# Reading substitutions in a nanobody against a Hoyosella ABM domain

The target is an ABM domain-containing protein from Hoyosella.

Target sequence: MVVTVLEGIVPIDKWDEFTANYKAVTSAKLPPEMIETYLVHGTTNLSSWRILTYWHSREALEEYRRSVDTPGGILLFRSVGVEPRLTIFDVAGHASNAEQGSMA

Starting nanobody, numbered sequentially along the chain: DVQLVESGGGVVQPGGSLRLSCVASGYTSIPLIVGWYRQAPGKEREKVAHINIFGATEYADSAKGRFTISRDESKNTVYLQMNSLRPEDTAAYYCRAENSGGKLDYWGQGTLVTVSS

The two are predicted to dock like this:
């Protein structure tokens, strides 16, 4: 499992548009390479926004990157005139209350 | 000002194939969702397929397995590959681009597809 973090500074007059854009494209089915995605912003710096995406594996992330010209998270930031910075993390550990009650 | 220009329509025999193109211009930002709609004479316009900026696709039941929507970002073009065409696919086909969370949308002028023997 891998997590990608896209980060950008979104001006206050674009916050509602950015949120609406994210919701519009994530309300449908996500690409099969993704596990889940989150849109978040700072509680101190309210203009600091991130798109966190969890991917099944490094291979899944690279398959998605090959399947598109530009990853959709980057395009979401660009839809409001922001060029994001990407950081990629390997998941070294995971826990979930839902996982303990697994309904497989 | 956004302009959408469709092309690739024509007359084809049943079982034939066509590829429609929708070229977009005048965008200052990338459309969030681009789709194909069609309208047969005497019928309401209906969704055929759409693709979003994640590359996720959705198809109407009538199109599944026969039509494929795709996107070439470098050409600002969205394609609809139509295979195994039937007479009931005869319609004017329209490209639609949604922007700014779907608040604004733009329509092309349409391209005519006629499927007849």
């Amino acid at each position: 499992m891998v997590v990608t973090v896209l980060e950008g500074i979104v001006p206050i007059d674009k916050w509602d548009e950015f949120t609406a854009n994210y919701k519009a494209v994530t309300s449908a089915k996500l690409p099969p390479e993704m596990i889940e995605t989150y849109l978040v912003h700072g509680t101190t710096n309210l203009s600091s926004w991130r798109i966190l995406t969890y991917w099944h594996s490094r291979e899944a992330l690279e398959e998605y990157r090959r399947s598109v010209d530009t990853p959709g998270g980057i395009l979401l930031f660009r839809s409001v005139g922001v060029e994001p910075r990407l950081t990629i993390f390997d998941v070294a550990g995971h826990a979930s209350n839902a996982e303990q009650g697994s309904m497989a | 000002d956004v302009q959408l220009v469709e092309s690739g329509g024509g007359v084809v025999q049943p079982g034939g194939s066509l590829r429609l193109s929708c070229v977009a211009s005048g965008y200052t930002s990338i459309p969030l969702i681009v789709g194909w709609y069609r309208q047969a004479p005497g019928k309401e316009r209906e969704k055929v397929a759409h693709i979003n900026i994640f590359g996720a696709t959705e198809y109407a039941d009538s199109a599944k397995g026969r039509f494929t929507i795709s996107r070439d970002e470098s050409k600002n073009t969205v394609y609809l590959q139509m295979n195994s065409l039937r007479p009931e696919d005869t319609a004017a086909y329209y490209c639609r681009a949604e922007n700014s969370g779907g608040k604004l949308d733009y329509w092309g002028q349409g391209t005519l597809v006629t499927v007849s023997s």

All structures and outcomes here are predictions from a structural model and have not been verified by measurement.

## Leu32→Pro + Phe54→Leu

Q: How would you characterise the impact of Leu32→Pro + Phe54→Leu on the bound state?

A: It is predicted to be greatly destabilised, so the starting design remains the running best. The binder's Leu32, in CDR1, rests against target Asn21 and Val25. Its Phe54, in CDR2, nestles among target Val25, Thr26, Leu30, Pro31, Met34, Gly72 and Leu76, with a backbone hydrogen bond to Tyr64. The mutant has no reliable placement. Proline restricts the backbone and leucine is smaller than the ring it replaces, so either could be responsible.

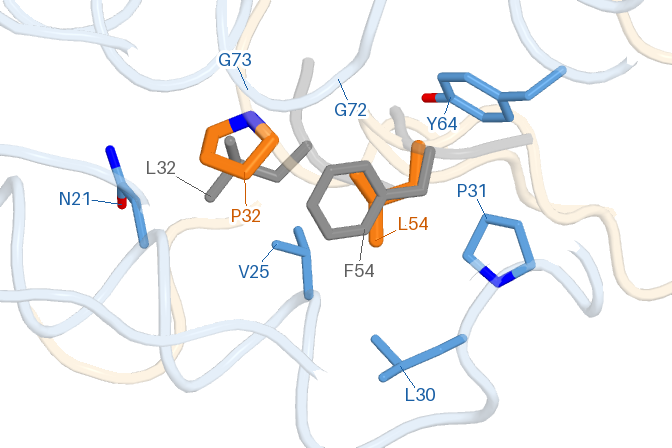
Leu32→Pro + Phe54→Leu near target Asn21, Val25, Pro31 and Tyr64, with old side chains in gray, new ones in orange and target residues in blue. Throughout, dashed lines are the polar contacts of just the one model drawn; the text counts only contacts that most of the models share.

## Gly101→Gln

Q: Suppose someone swapped in Gly101→Gln. Would that be an upgrade for binding?

A: No, a predicted downgrade. The backbone of Gly101, in CDR3, hydrogen-bonds to target Asn21, and with glutamine the binding mode becomes uncertain. Glycine may allow a close approach or a backbone bend that larger residues hinder.

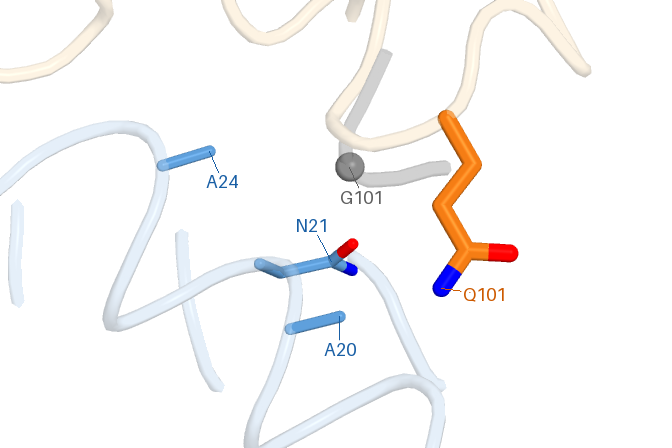
Gly101→Gln laid onto the earlier design's pose, beside target Ala20, Asn21 and Ala24.

## Leu32→Glu + Ile33→Lys

Q: Is Leu32→Glu + Ile33→Lys likely to be harmful to binding?

A: Yes, likely very harmful in the model. Both CDR1 residues are hydrophobic, with Leu32 meeting target Val25 and Ile33 just grazing Ala24. The mutant finds no dependable fit, plausibly because burying charges against nonpolar groups is costly.

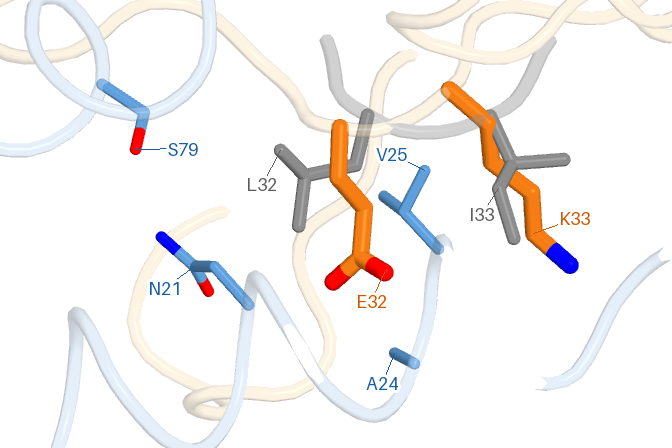
Leu32→Glu + Ile33→Lys near target Asn21, Ala24 and Val25.

## Leu32→Tyr

Q: Does Leu32→Tyr improve, impair or maintain binding?

A: It is expected to impair it. Leucine's fit against target Asn21 and Val25 gives way to an unsettled complex. Tyrosine offers plenty of nonpolar surface, but its rigid ring may be the wrong shape for this spot.

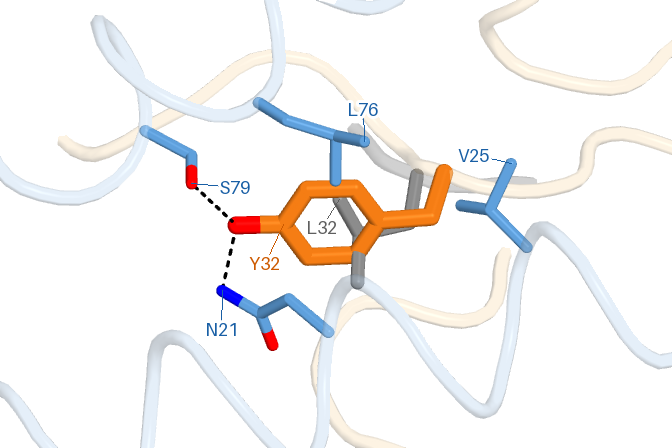
Leu32→Tyr with target Asn21, Val25, Leu76 and Ser79.

## Ile53→Leu + Phe54→Ser

Q: If Ile53→Leu + Phe54→Ser were adopted, would it be worth keeping?

A: No, predicted binding declines sharply. The binder's Ile53 lies against target Val25, Leu75 and Leu76, extending the hydrophobic patch around Phe54. The model cannot place the mutant with any assurance. Trading a large ring for a small polar serine is the obvious suspect, though Ile53→Leu is not tested separately.

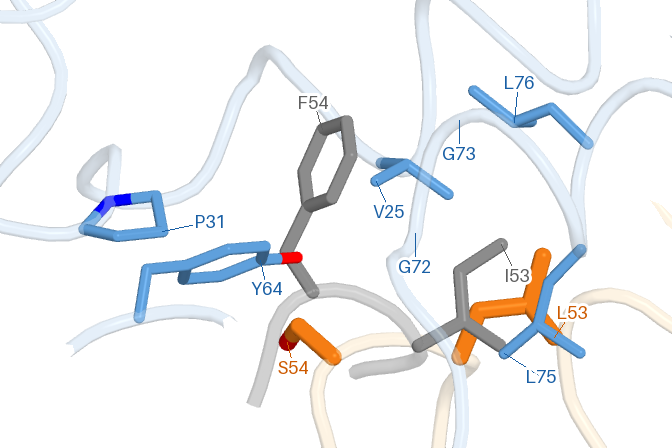
Ile53→Leu + Phe54→Ser among target Val25, Pro31, Tyr64, Leu75 and Leu76.

## Ala56→Ser + Ser100→Arg

Q: Is the effect of Ala56→Ser + Ser100→Arg on affinity enhancing, neutral or detrimental?

A: Enhancing, by prediction, and this mutant becomes the running best. In CDR2, Ala56 only brushes target Lys29, whereas serine hydrogen-bonds to that residue's backbone. In CDR3, Ser100's hydrogen bond to target Glu17 becomes a salt bridge from arginine. Each substitution supplies a suitable polar partner, and either or both could account for the gain.

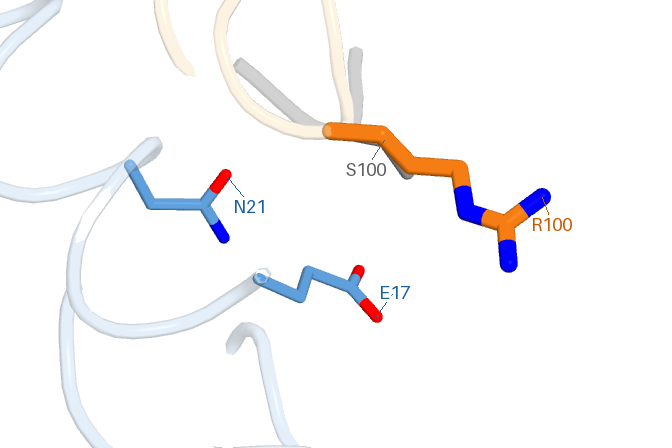
Ser100→Arg beside target Glu17 and Asn21.

## Gly55→Thr + Gly101→Leu

Q: What does Gly55→Thr + Gly101→Leu do to the bound state?

A: It greatly destabilises the modelled complex. The binder's Gly55, in CDR2, skims target Val68, while Gly101 bonds to Asn21. With both replaced, no convincing arrangement emerges. Added bulk or lost backbone freedom in either loop could explain this.

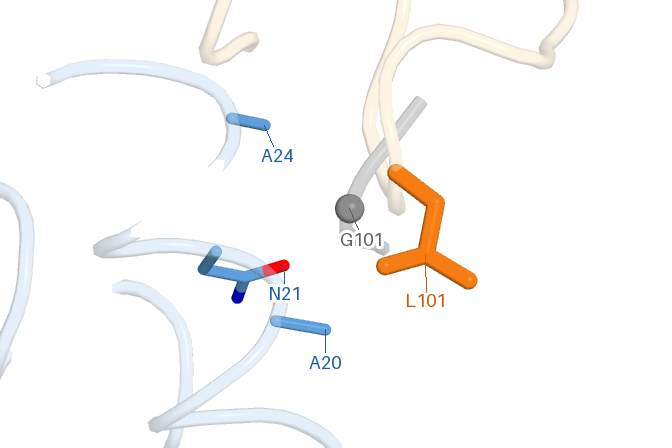
Gly101→Leu near target Ala20, Asn21 and Ala24.

## Ser29→Thr + Asp105→Ser

Q: Would swapping in Ser29→Thr + Asp105→Ser be an upgrade?

A: Yes, a predicted upgrade, and both join the running best. In CDR1, Ser29 hardly reaches target Ser79, but threonine, with its extra methyl group, settles against it. Position 105 in CDR3 has no lasting target contact before or after. The closer packing may help, although an indirect benefit from removing the charge is also possible.

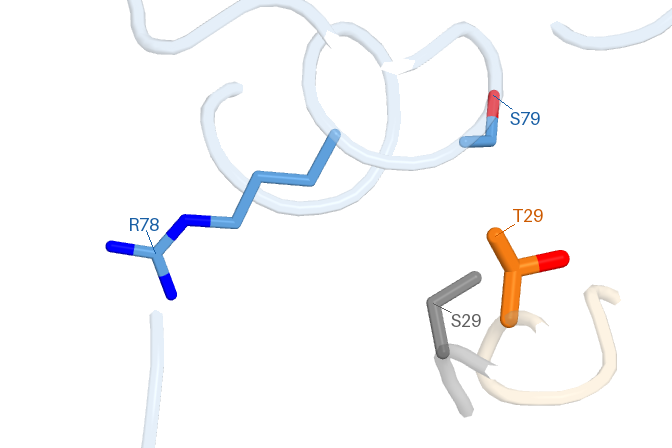
Ser29→Thr next to target Arg78 and Ser79.

## Leu32→Ile

Q: Is Leu32→Ile likely to harm binding?

A: Yes, the model finds it harmful. Isoleucine keeps the contact with target Asn21 but loses the one with Val25. It matches leucine in size yet branches closer to the backbone, which suggests that shape matters here as well as hydrophobicity.

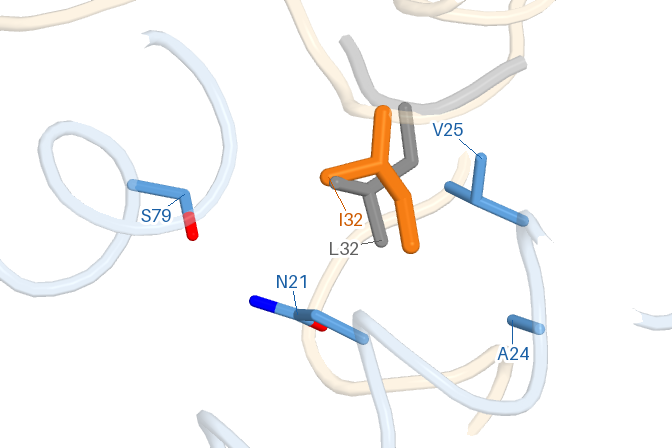
Leu32→Ile with target Asn21, Ala24 and Val25.

## Gly101→Asn

Q: Would you estimate that Gly101→Asn improves, impairs or maintains binding?

A: It likely impairs it severely. Asparagine leans on target Ala24, but the backbone hydrogen bond to Asn21 disappears. As with glutamine, adding a side chain seems to disturb a close fit that glycine permits.

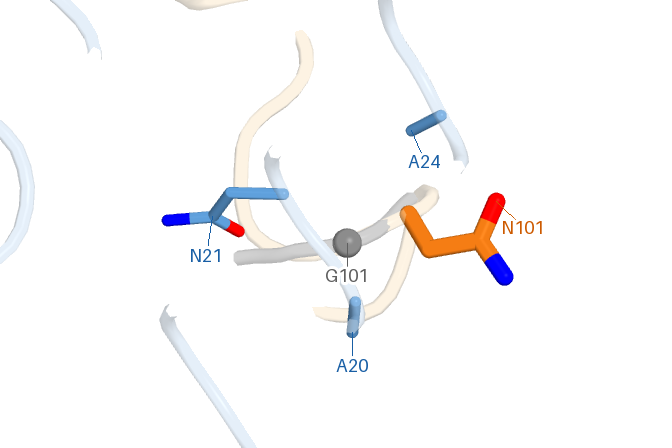
Gly101→Asn beside target Ala20, Asn21 and Ala24.

## Ile30→Leu + Ser56→Tyr

Q: Would Ile30→Leu + Ser56→Tyr be worth keeping?

A: No, computed binding falls steeply. The binder's Ile30, in CDR1, sits against target Leu75, and its Ser56 bonds to the backbone of target Lys29. The mutant's position on the target is unresolved. Tyrosine is the more drastic change, but this pair alone cannot assign the blame.

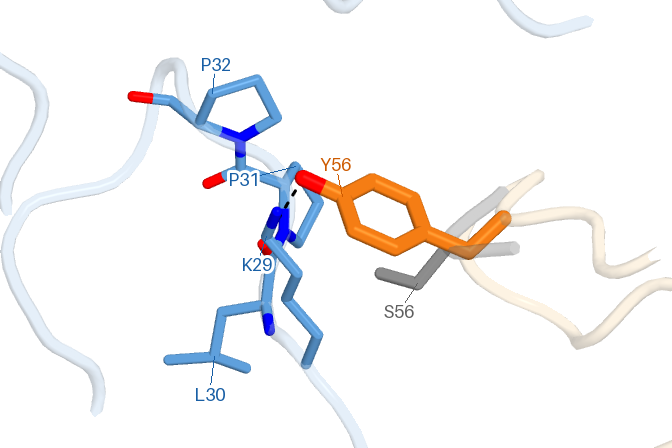
Ser56→Tyr near target Lys29, Leu30, Pro31 and Pro32.

## Thr29→Asn

Q: How would you classify Thr29→Asn: enhancing, neutral or detrimental?

A: About neutral for predicted affinity, so threonine stays. Its packing against target Ser79 fades to a glancing touch with asparagine. That contact therefore seems to contribute little, a reason for caution in crediting threonine with the earlier gain.

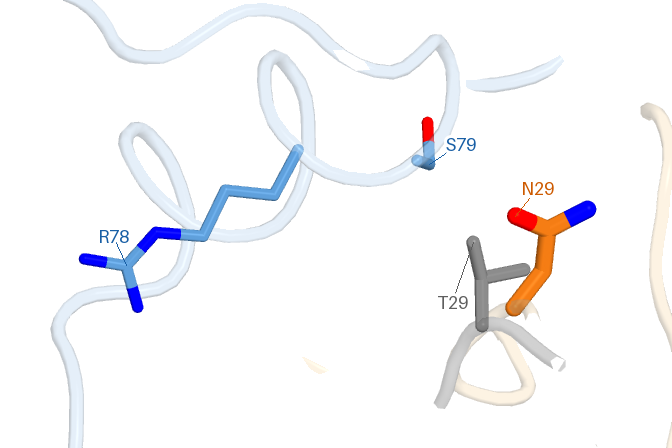
Thr29→Asn next to target Arg78 and Ser79.

## Ser56→Tyr

Q: How does Ser56→Tyr on its own affect the bound state?

A: The bound state is predicted to be strongly destabilised. Tyrosine presses against target Lys29 but gives up the hydrogen bond to its backbone. The binder's Ile30 and Glu73 pick up contacts with target Arg78 and Leu75, respectively, while Phe54 loses target Leu30. The ring appears to shift the interface, and it could suffice to explain the loss seen alongside Ile30→Leu.

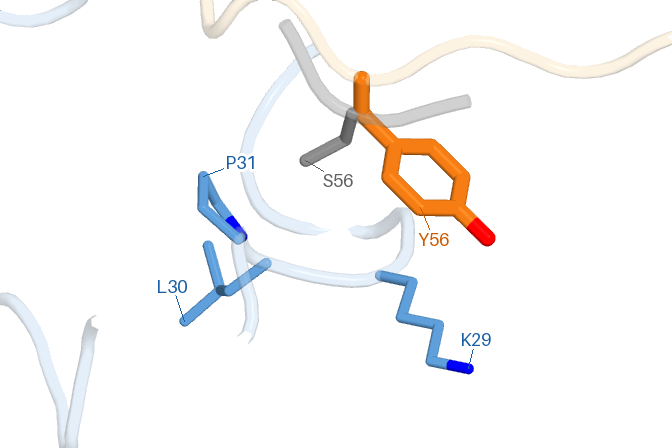
Ser56→Tyr with target Lys29, Leu30 and Pro31.

## Asn52→Tyr

Q: Suppose Asn52→Tyr were swapped in. Is that an upgrade?

A: No, a large downgrade in the model. Asn52, in CDR2, tucks against target Val25 and hydrogen-bonds to its backbone. Tyrosine trades both interactions for contact with target Ala28, and the binder's Phe54 again parts from target Leu30. A compact polar group probably suits this position better.

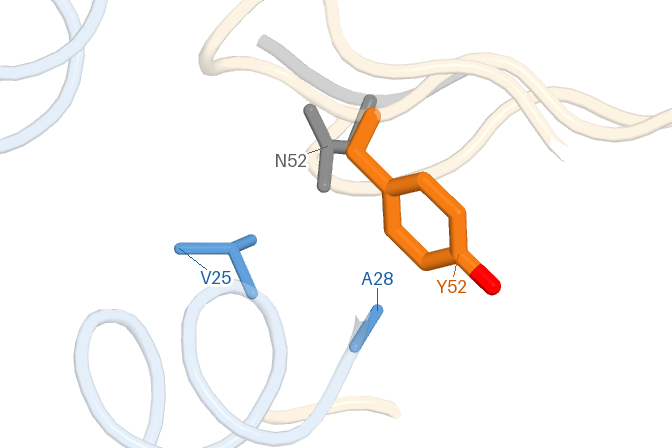
Asn52→Tyr beside target Val25 and Ala28.

## Asn52→Leu

Q: Is Asn52→Leu likely to hurt binding?

A: Yes, the predicted harm is severe. The contacts with target Val25 give way to a poorly defined complex. Leucine is close to asparagine in size but its side chain cannot hydrogen-bond, so polarity seems to matter as well as compactness.

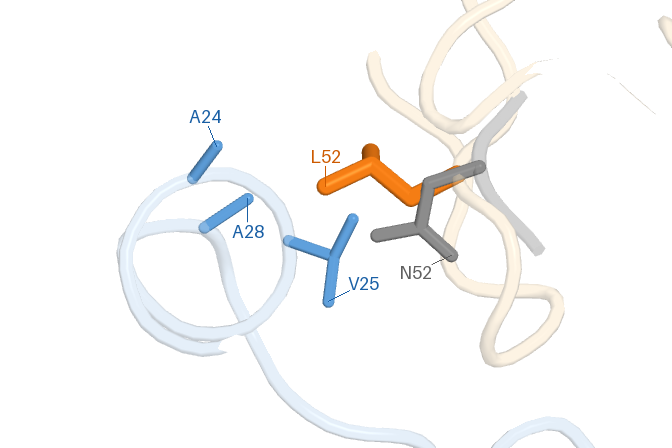
Asn52→Leu near target Ala24, Val25 and Ala28.

## Phe54→Leu + Gly101→Val

Q: Does Phe54→Leu + Gly101→Val improve, impair or maintain binding?

A: It likely impairs it. Leucine retains target Val25, Pro31 and Gly72 and the backbone bond to Tyr64, but no longer reaches Thr26, Leu30, Met34 or Leu76. Valine touches target Ala24 and forfeits the bond to Asn21. An underfilled pocket and a disturbed CDR3 may both contribute.

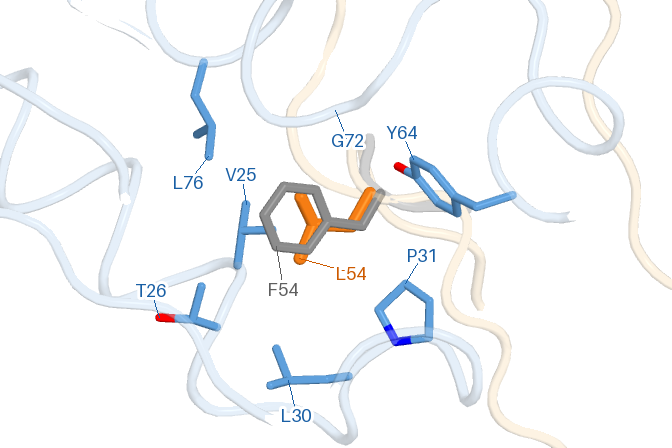
Phe54→Leu among target Val25, Thr26, Leu30, Pro31, Tyr64, Gly72 and Leu76.

## Leu32→Ser + Arg100→Gly

Q: If Leu32→Ser + Arg100→Gly were adopted, should it be kept?

A: No, expected binding drops markedly, and the mutant cannot be reliably positioned. Serine removes the hydrophobic bulk that meets target Val25. Arg100 only lightly touches target Glu17 and Asn21 in the running best, so its earlier salt bridge is not constant. That points tentatively to Leu32 as the greater loss, though glycine could also loosen CDR3.

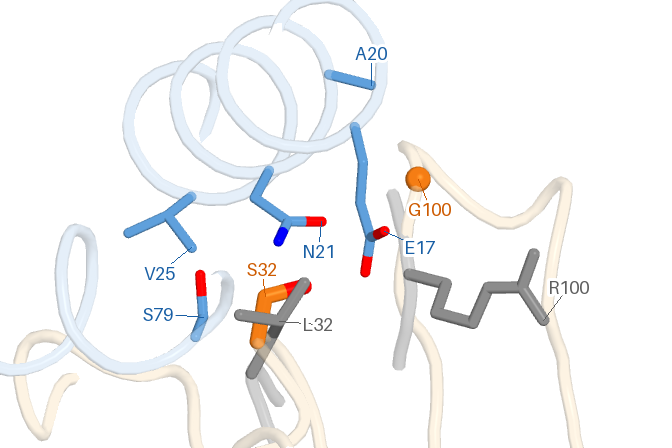
Leu32→Ser + Arg100→Gly near target Glu17, Asn21 and Val25.

## Asn99→Tyr

Q: Would you class Asn99→Tyr as enhancing, neutral or detrimental for affinity?

A: Enhancing, as computed, and the running best now includes it. Neither residue at this CDR3 position holds a contact with the target, so contacts do not explain the gain. An effect on the loop's shape is only a guess.

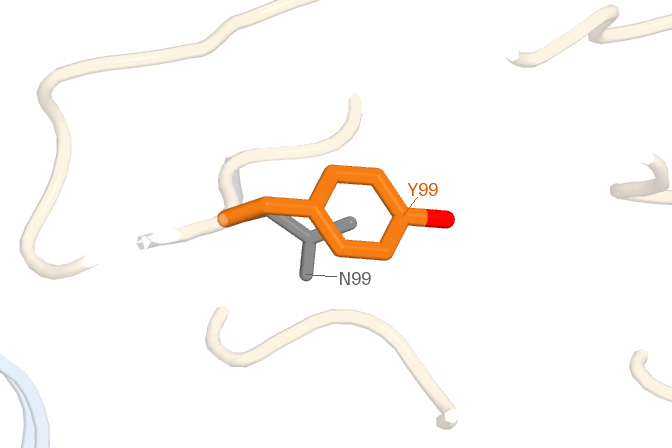
Asn99→Tyr, with no target residue close enough to be drawn.

## Thr29→Leu + Arg100→Ala

Q: How would you describe the impact of Thr29→Leu + Arg100→Ala on the bound state?

A: It is predicted to be destabilised, and the running best stands. Leucine loses threonine's contact with target Ser79. Arg100 now lies against target Glu17, which alanine only grazes, as it does Asn21. The binder's Ile30 gains contact with target Arg78, apparently too little to compensate. Either substitution could carry the cost.

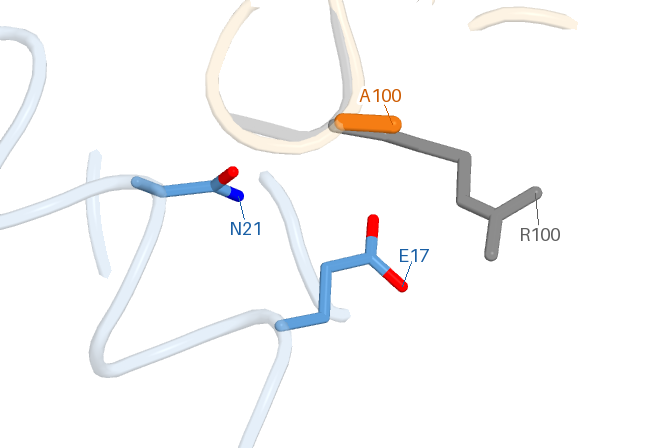
Arg100→Ala beside target Glu17 and Asn21.

## What this target wants from a binder

The overall best carries Ser29→Thr + Ala56→Ser + Asn99→Tyr + Ser100→Arg + Asp105→Ser. It is predicted to bind far better than the starting design, and the model is confident about its interface.

Final sequence: DVQLVESGGGVVQPGGSLRLSCVASGYTTIPLIVGWYRQAPGKEREKVAHINIFGSTEYADSAKGRFTISRDESKNTVYLQMNSLRPEDTAAYYCRAEYRGGKLSYWGQGTLVTVSS

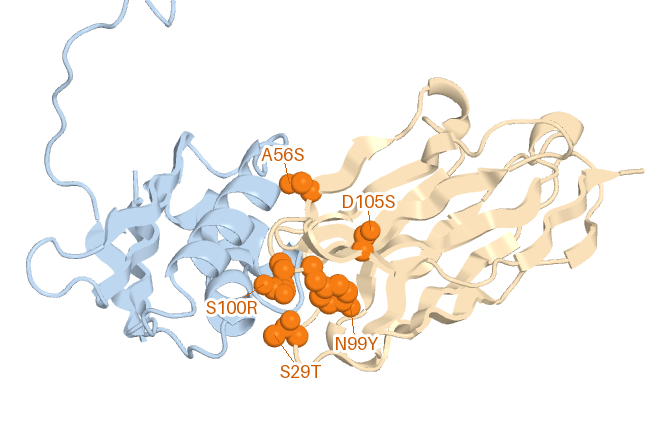
The whole final complex, with the target in pale blue, the binder in pale orange and side chains that differ from the start as orange spheres.

The predictions favor a closely fitted hydrophobic centre over target Val25, Leu75 and Leu76, supplied by the binder's Ile30, Leu32, Ile53 and Phe54. Position 32 prefers leucine even to isoleucine. Phe54 has the broadest reach, and a large aromatic side chain looks best there, although it is only ever replaced alongside another substitution.

Around that centre, they favor small residues that can hydrogen-bond: Ser56 to the backbone of target Lys29, and Gly101 through its own backbone to target Asn21. Asn52 is also preferred to both replacements, though its bond to target Val25 is not evident in the final model.

At the edges, the favored design sets Arg100 near the oppositely charged target Glu17 and Thr29 against target Ser79, where asparagine does about as well. Tyr99 helps without a lasting contact, while Ser105's own contribution is unknown. In the binder's framework, Glu73 hydrogen-bonds to target Asp69 and Thr70, yet both it and Asp72 place negative charge near Asp69, a possible repulsion left untested.

The predictions argue against bulky rings at binder positions 52 and 56, a nonpolar side chain at 52, replacing Gly101, and shrinking, reshaping or charging the hydrophobic centre.